Engineer: How does a nanobody grip a surface crowded with carboxylates but interrupted by arginines, where a charge that suits one spot may be repelled at the next? The target is the iron donor protein CyaY from Pajaroellobacter abortibovis.

Target sequence: MGRDMESIIYDRRVEDVFRRLDKGLEKVDCSLVDYNREEDVVKMTFRNGKQCVLNTRRAASQIWLAARAKGWHFSYDEASGQWIDGKHGRMELFSTIASIVQEESGLVLQWGE

Starting nanobody: QVQLVESGGGLVQAGGSLRLSCAASGFTGPIALMRWYRQAPGKEREWVAAIKVKDNKPYYADSVKGRFTISRDNAKNTVYLQMNSLKPEDTAVYYCNVSARRGGRSLINYWGQGTQVTVSA

Analyst: The site spans a helix, a loop and a strand. All structures and binding changes here are computed, with none measured at the bench. Numbering runs sequentially along each chain, without an antibody scheme.

Engineer: The starting design is our template until an edit improves on it. What does the first round, K52Y+R105T, do?

Analyst: Predicted affinity is much lower, and no reliable pose emerges. In the template, K52 in CDR2 hydrogen-bonds to the backbone of target E26 and V28, while R105 in CDR3 forms a salt bridge with target E15. Losing either positive charge could matter on this acidic surface.

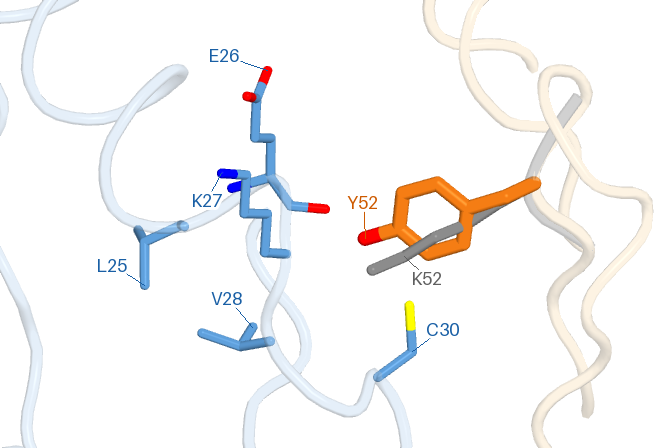
K52Y overlaid on the template's pose near target E26 and V28, with the old side chain gray, the new orange and target residues blue. Only one of the repeated predictions is pictured each time, with dashes for its possible hydrogen bonds; the discussion ignores those that don't recur across predictions.

Engineer: What about P30S+G103S+G104S, in CDR1 and CDR3?

Analyst: Predicted affinity is about the same, so the template stays. None of these positions holds a steady target contact before or after.

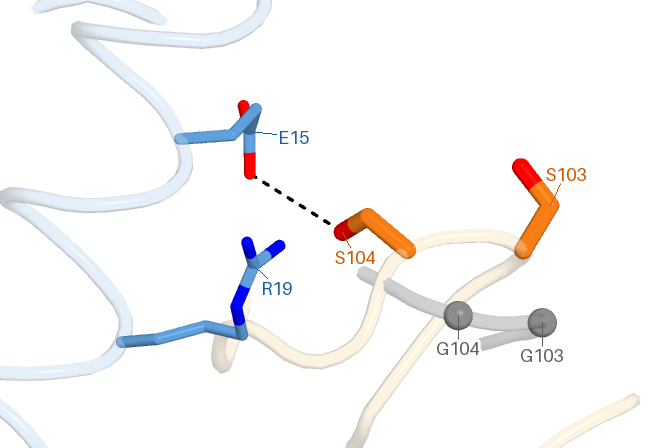
G103S and G104S, with target E15 and R19.

Engineer: And R35N+A50H+R105H, one in each CDR?

Analyst: The predicted affinity is far lower, with no dependable pose. Binder R35 normally pairs with target D34 and hydrogen-bonds to the backbone of target Y35; asparagine lacks its charge and reach. Histidine may also crowd target C30, where A50 sits, and would be a poor substitute for R105 opposite target E15.

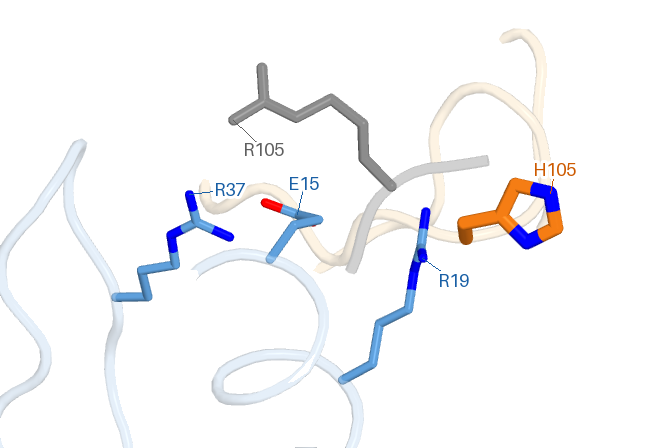
R105H overlaid on the template's pose, with target E15, R19 and R37.

Engineer: How does G104M+I108L fare, both in CDR3?

Analyst: It leaves predicted affinity essentially unchanged. M104 grazes target R19, L108 rests on target R37 more fully than isoleucine does, and binder N97 gains a hydrogen bond to target N36. Extra contacts need not bring a gain, and the template stands.

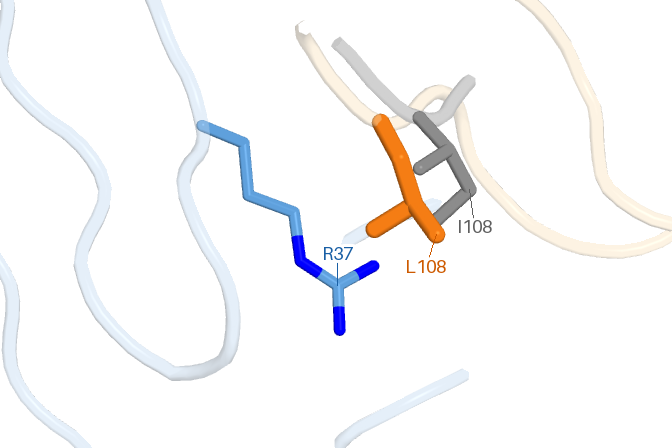
I108L beside target R37.

Engineer: Next is L33F+G104L+L107V.

Analyst: Here predicted affinity is much lower, and the complex has no trustworthy pose. L33 in CDR1 only brushes target C30, while L107 lies against target D22 and bonds to it through the backbone. A bulky ring or a beta-branched valine might disturb that fit, but the edits cannot be separated.

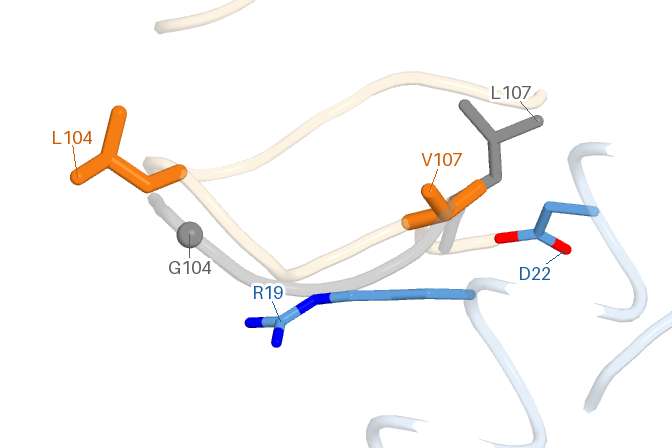
L107V and G104L overlaid on the template's pose, with target R19 and D22.

Engineer: What happens with R35W+G104N?

Analyst: Far lower predicted affinity, with the binding geometry unresolved. Position 104 has accepted serine and methionine, so suspicion falls on R35W: tryptophan cannot replace the salt bridge to target D34.

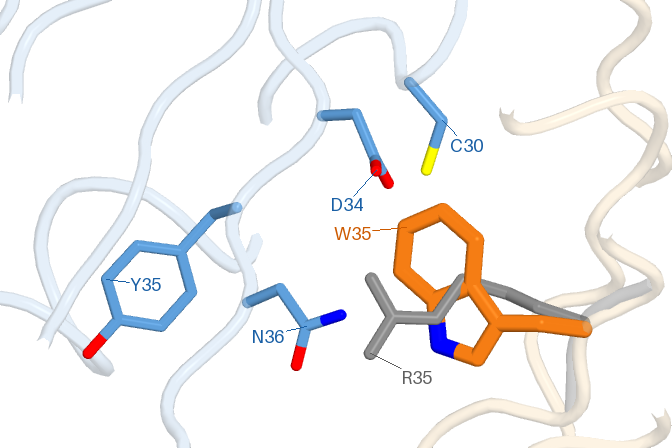
R35W overlaid on the template's pose, with target D34, Y35 and N36.

Engineer: And R35Q+R101F+S106G?

Analyst: Predicted affinity is much lower, without a credible pose. R101 has no lasting target contact, but glutamine removes the charge facing target D34. Glycine also strips the CDR3 hydroxyl of S106, a residue that hydrogen-bonds to target E15 and R37 and leans on F18.

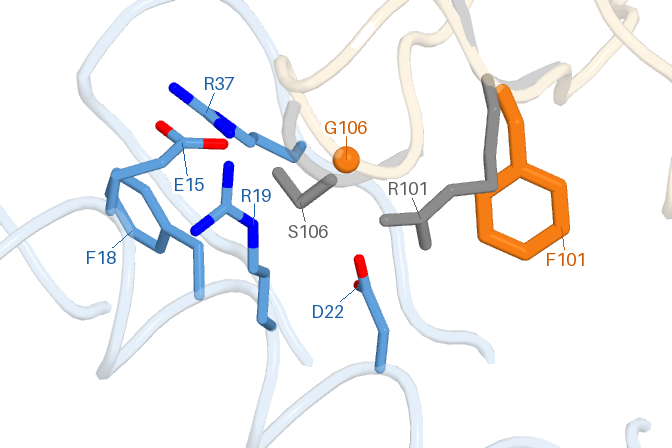
S106G and R101F overlaid on the template's pose, with target E15, F18, D22 and R37.

Engineer: What does Y59H+R105K do?

Analyst: This pair has lower predicted affinity. H59 in CDR2 keeps tyrosine's packing on target D29 and C30 and adds a hydrogen bond to D29. K105 still touches target E15 but loses the salt bridge, so arginine's shape may matter as well as its charge.

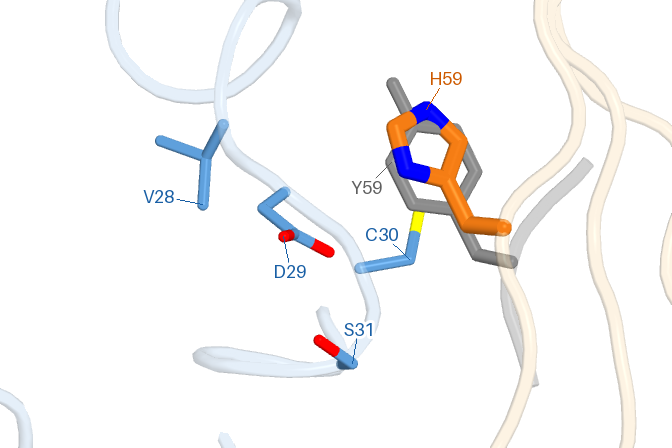
Y59H beside target D29 and C30.

Engineer: How about L107R+I108F?

Analyst: Predicted affinity is higher, and this becomes the template. R107 keeps leucine's contacts with target D22. F108 spreads across target R37 and E39, where isoleucine only skims R37, and a flat ring plausibly suits those long side chains. Elsewhere, binder L33 settles on target C30, and binder R35 gains a hydrogen bond to target N36 as N109 loses one.

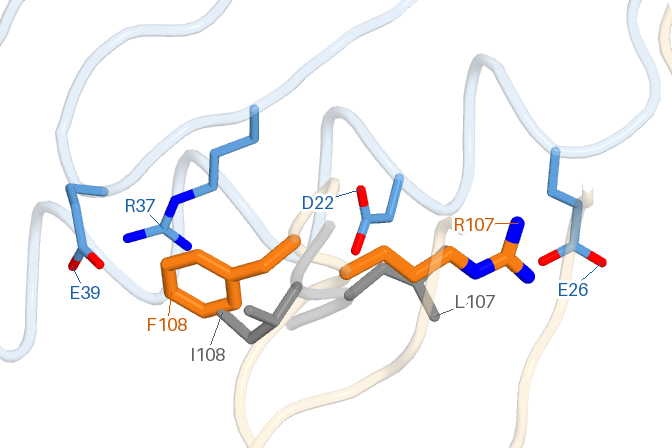
L107R and I108F, with target D22, R37 and E39.

Engineer: On that template, what comes of R35G+K52Y+Y59F?

Analyst: A much lower predicted affinity, and no convincing pose. The edits remove the salt bridge to target D34, the amine that binds the target loop's backbone, and the hydroxyl of a tyrosine lying on that loop. The lost charges are the likelier cause.

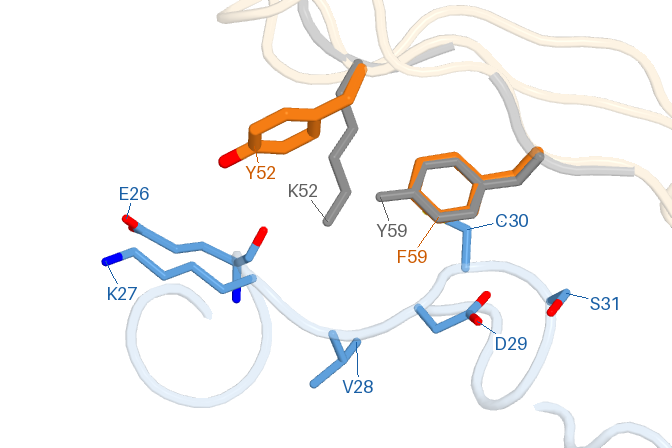
Y59F and K52Y overlaid on the template's pose, with target E26, V28, D29 and C30.

Engineer: And R107L+N109D?

Analyst: For this pair, predicted affinity is far lower and the pose uncertain. N109 in CDR3 lies along the target strand, touching N36 and bonding to the backbone of R37. The edits remove a positive charge and add a negative one near target E38, which may be unfavorable in this sequence.

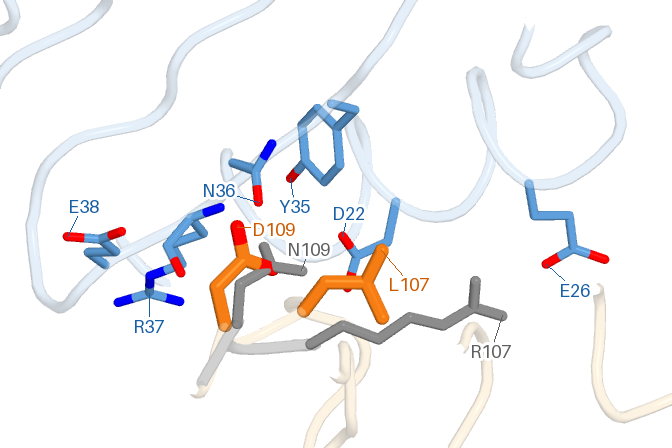
R107L and N109D overlaid on the template's pose, with target D22, N36, R37 and E38.

Engineer: What about K52Q+N109E?

Analyst: Predicted affinity is much lower, with no settled placement. Glutamine is a shorter, neutral partner for the backbone carbonyls of target E26 and V28, and glutamate puts a long acidic side chain against the strand. Either could be responsible.

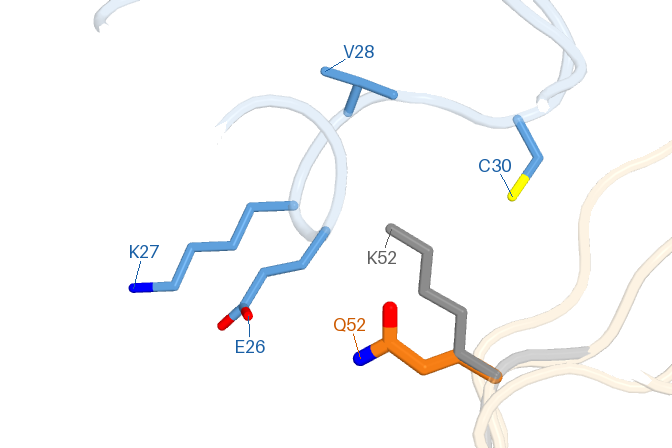
K52Q overlaid on the template's pose, with target E26 and V28.

Engineer: The next round is P58A+R107L+N109S.

Analyst: Predicted affinity is much higher, making this the new template. S109 keeps the bonds to target R37's backbone and restores a hydrogen bond to target N36, suggesting a small polar group fits well. L107 holds target D22 as arginine does, and binder L33 leaves target C30. Position 58 in CDR2 has no steady contact either way, though removing proline could relax the backbone. No edit can take sole credit.

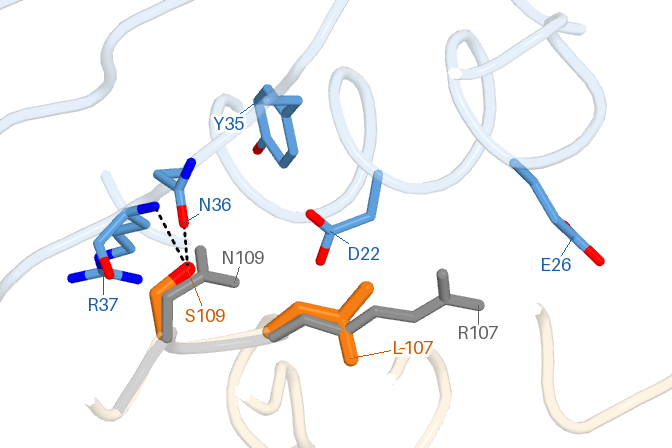
N109S and R107L, with target D22, N36 and R37.

Engineer: What follows from K52Q+F108K?

Analyst: The result is far lower predicted affinity. Q52 loses the backbone hydrogen bonds and only grazes target E26 through V28. K108 trades the ring's packing for a salt bridge with target E39, and binder R101 pairs with target E26, while binder K54 comes near the like-charged target K27. The new ion pairs apparently fail to cover the losses.

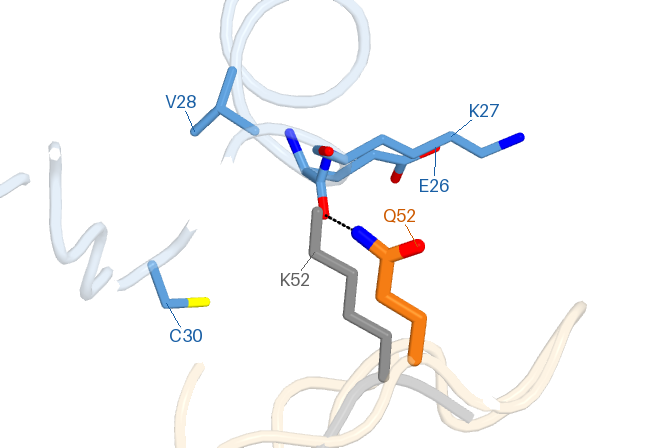
K52Q beside target E26, K27 and V28.

Engineer: And R102Q+F108W, within CDR3?

Analyst: Predicted affinity is lower. W108 covers target R37 and E39 as phenylalanine does, but Q102 gives up the salt bridge that R102 makes with E39 in this template. Binder R105 also loses its bridge to target E15, although R101 finds target D22. The broken pairs may explain the decline.

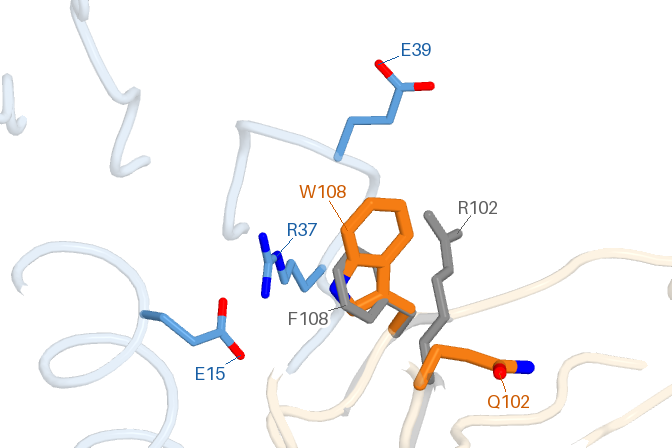
F108W and R102Q, with target E15, R37 and E39.

Engineer: How does G104A+S106Y compare?

Analyst: It comes out lower in predicted affinity. A104 loses glycine's faint touch on target R19. Y106 keeps the hydrogen bond to target R37 and packs on E15, F18 and R37, but leaves R19. The contacts offer no clear explanation, though the ring may be too bulky.

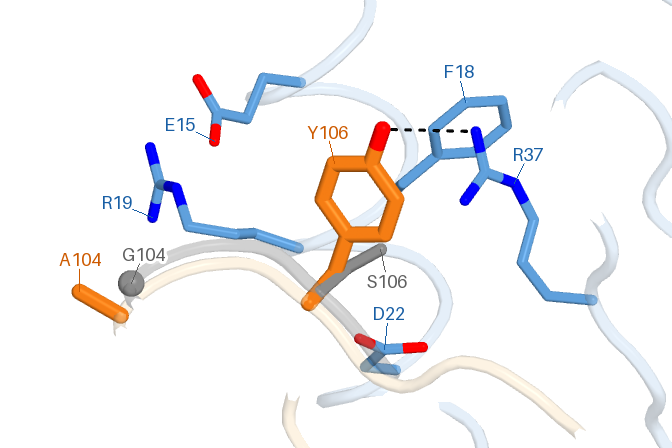
S106Y and G104A, with target E15, F18, R19 and R37.

Engineer: What about D55L+S109D?

Analyst: Predicted affinity is higher, and both edits enter the template. In CDR2, L55 packs on target K27, where aspartate has no stable contact, and binder K52 extends to target L25's backbone and lies against E26. D109 keeps serine's hydrogen bonds and adds packing on target R37, despite the nearby negative E38. Binder R35 and N97 lose their bonds to target N36.

D109 also appears in the unfavorable R107L+N109D variant, which differs from this one only by lacking P58A and D55L. Its surroundings therefore matter; perhaps removing one acid offsets adding another.

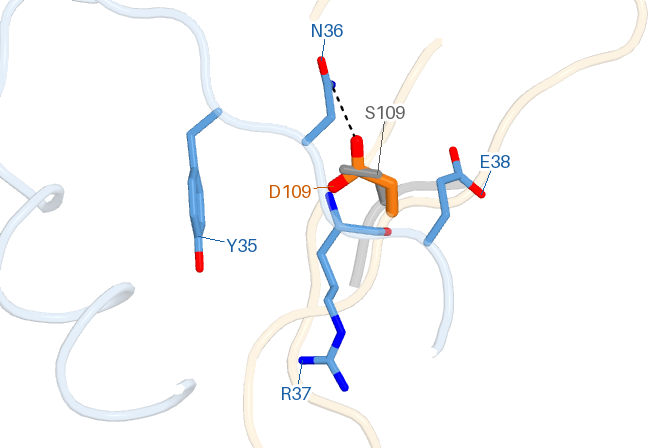
S109D beside target N36, R37 and E38.

Engineer: And A50P+L107H?

Analyst: Predicted affinity is lower, so the template is kept. H107 adds a side-chain hydrogen bond to target D22 but loses the backbone bond to target R37. P50 still touches target C30, yet framework W47 loses that contact and K52 loses its new ones. Proline may be distorting CDR2.

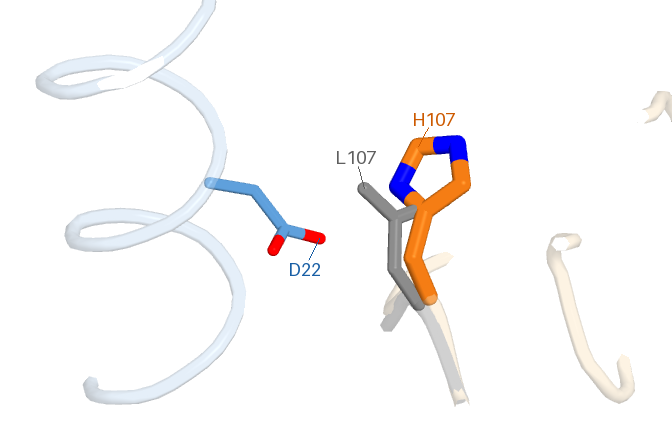
L107H beside target D22.

Engineer: Which design comes out best overall?

Analyst: The one carrying D55L+P58A+I108F+N109D relative to the start. Its predicted affinity is much higher than the starting design's, and its interface is modelled with confidence.

Final nanobody: QVQLVESGGGLVQAGGSLRLSCAASGFTGPIALMRWYRQAPGKEREWVAAIKVKLNKAYYADSVKGRFTISRDNAKNTVYLQMNSLKPEDTAVYYCNVSARRGGRSLFDYWGQGTQVTVSA

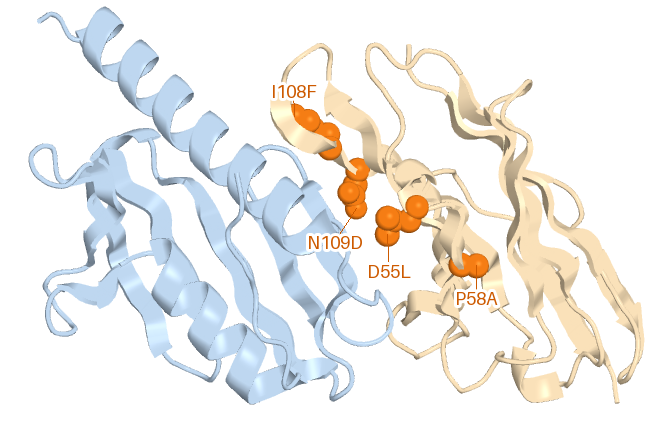
The final complex, with the target pale blue, the binder pale orange and side chains that differ from the start as orange spheres.

Engineer: So what does this target want from a binder?

Analyst: The predictions favor well-placed positive side chains: binder R35 at target D34, K52 at the backbone of target L25, E26 and V28, R105 at target E15, and R102 at target E39. Every variant replacing one has lower predicted affinity, though always alongside other edits. Binder K54 and D62 add salt bridges to target E26 and R47.

Around those charges, the favored design packs binder W47, A50 and Y59 on the target loop around C30, L55 on K27, L107 on D22, and F108 across R37 and E39. Framework Y37 and W111 hydrogen-bond to the target strand. Small polar residues suit binder positions 106 and 109, with serine at 106 and serine or, in the right context, aspartate at 109.

The predictions argue against neutralizing the positive anchors, adding acid without regard to the rest of the sequence, and probably putting bulk at 50 or 106. A new hydrogen bond or salt bridge is no assurance of a gain when existing contacts are lost to make it.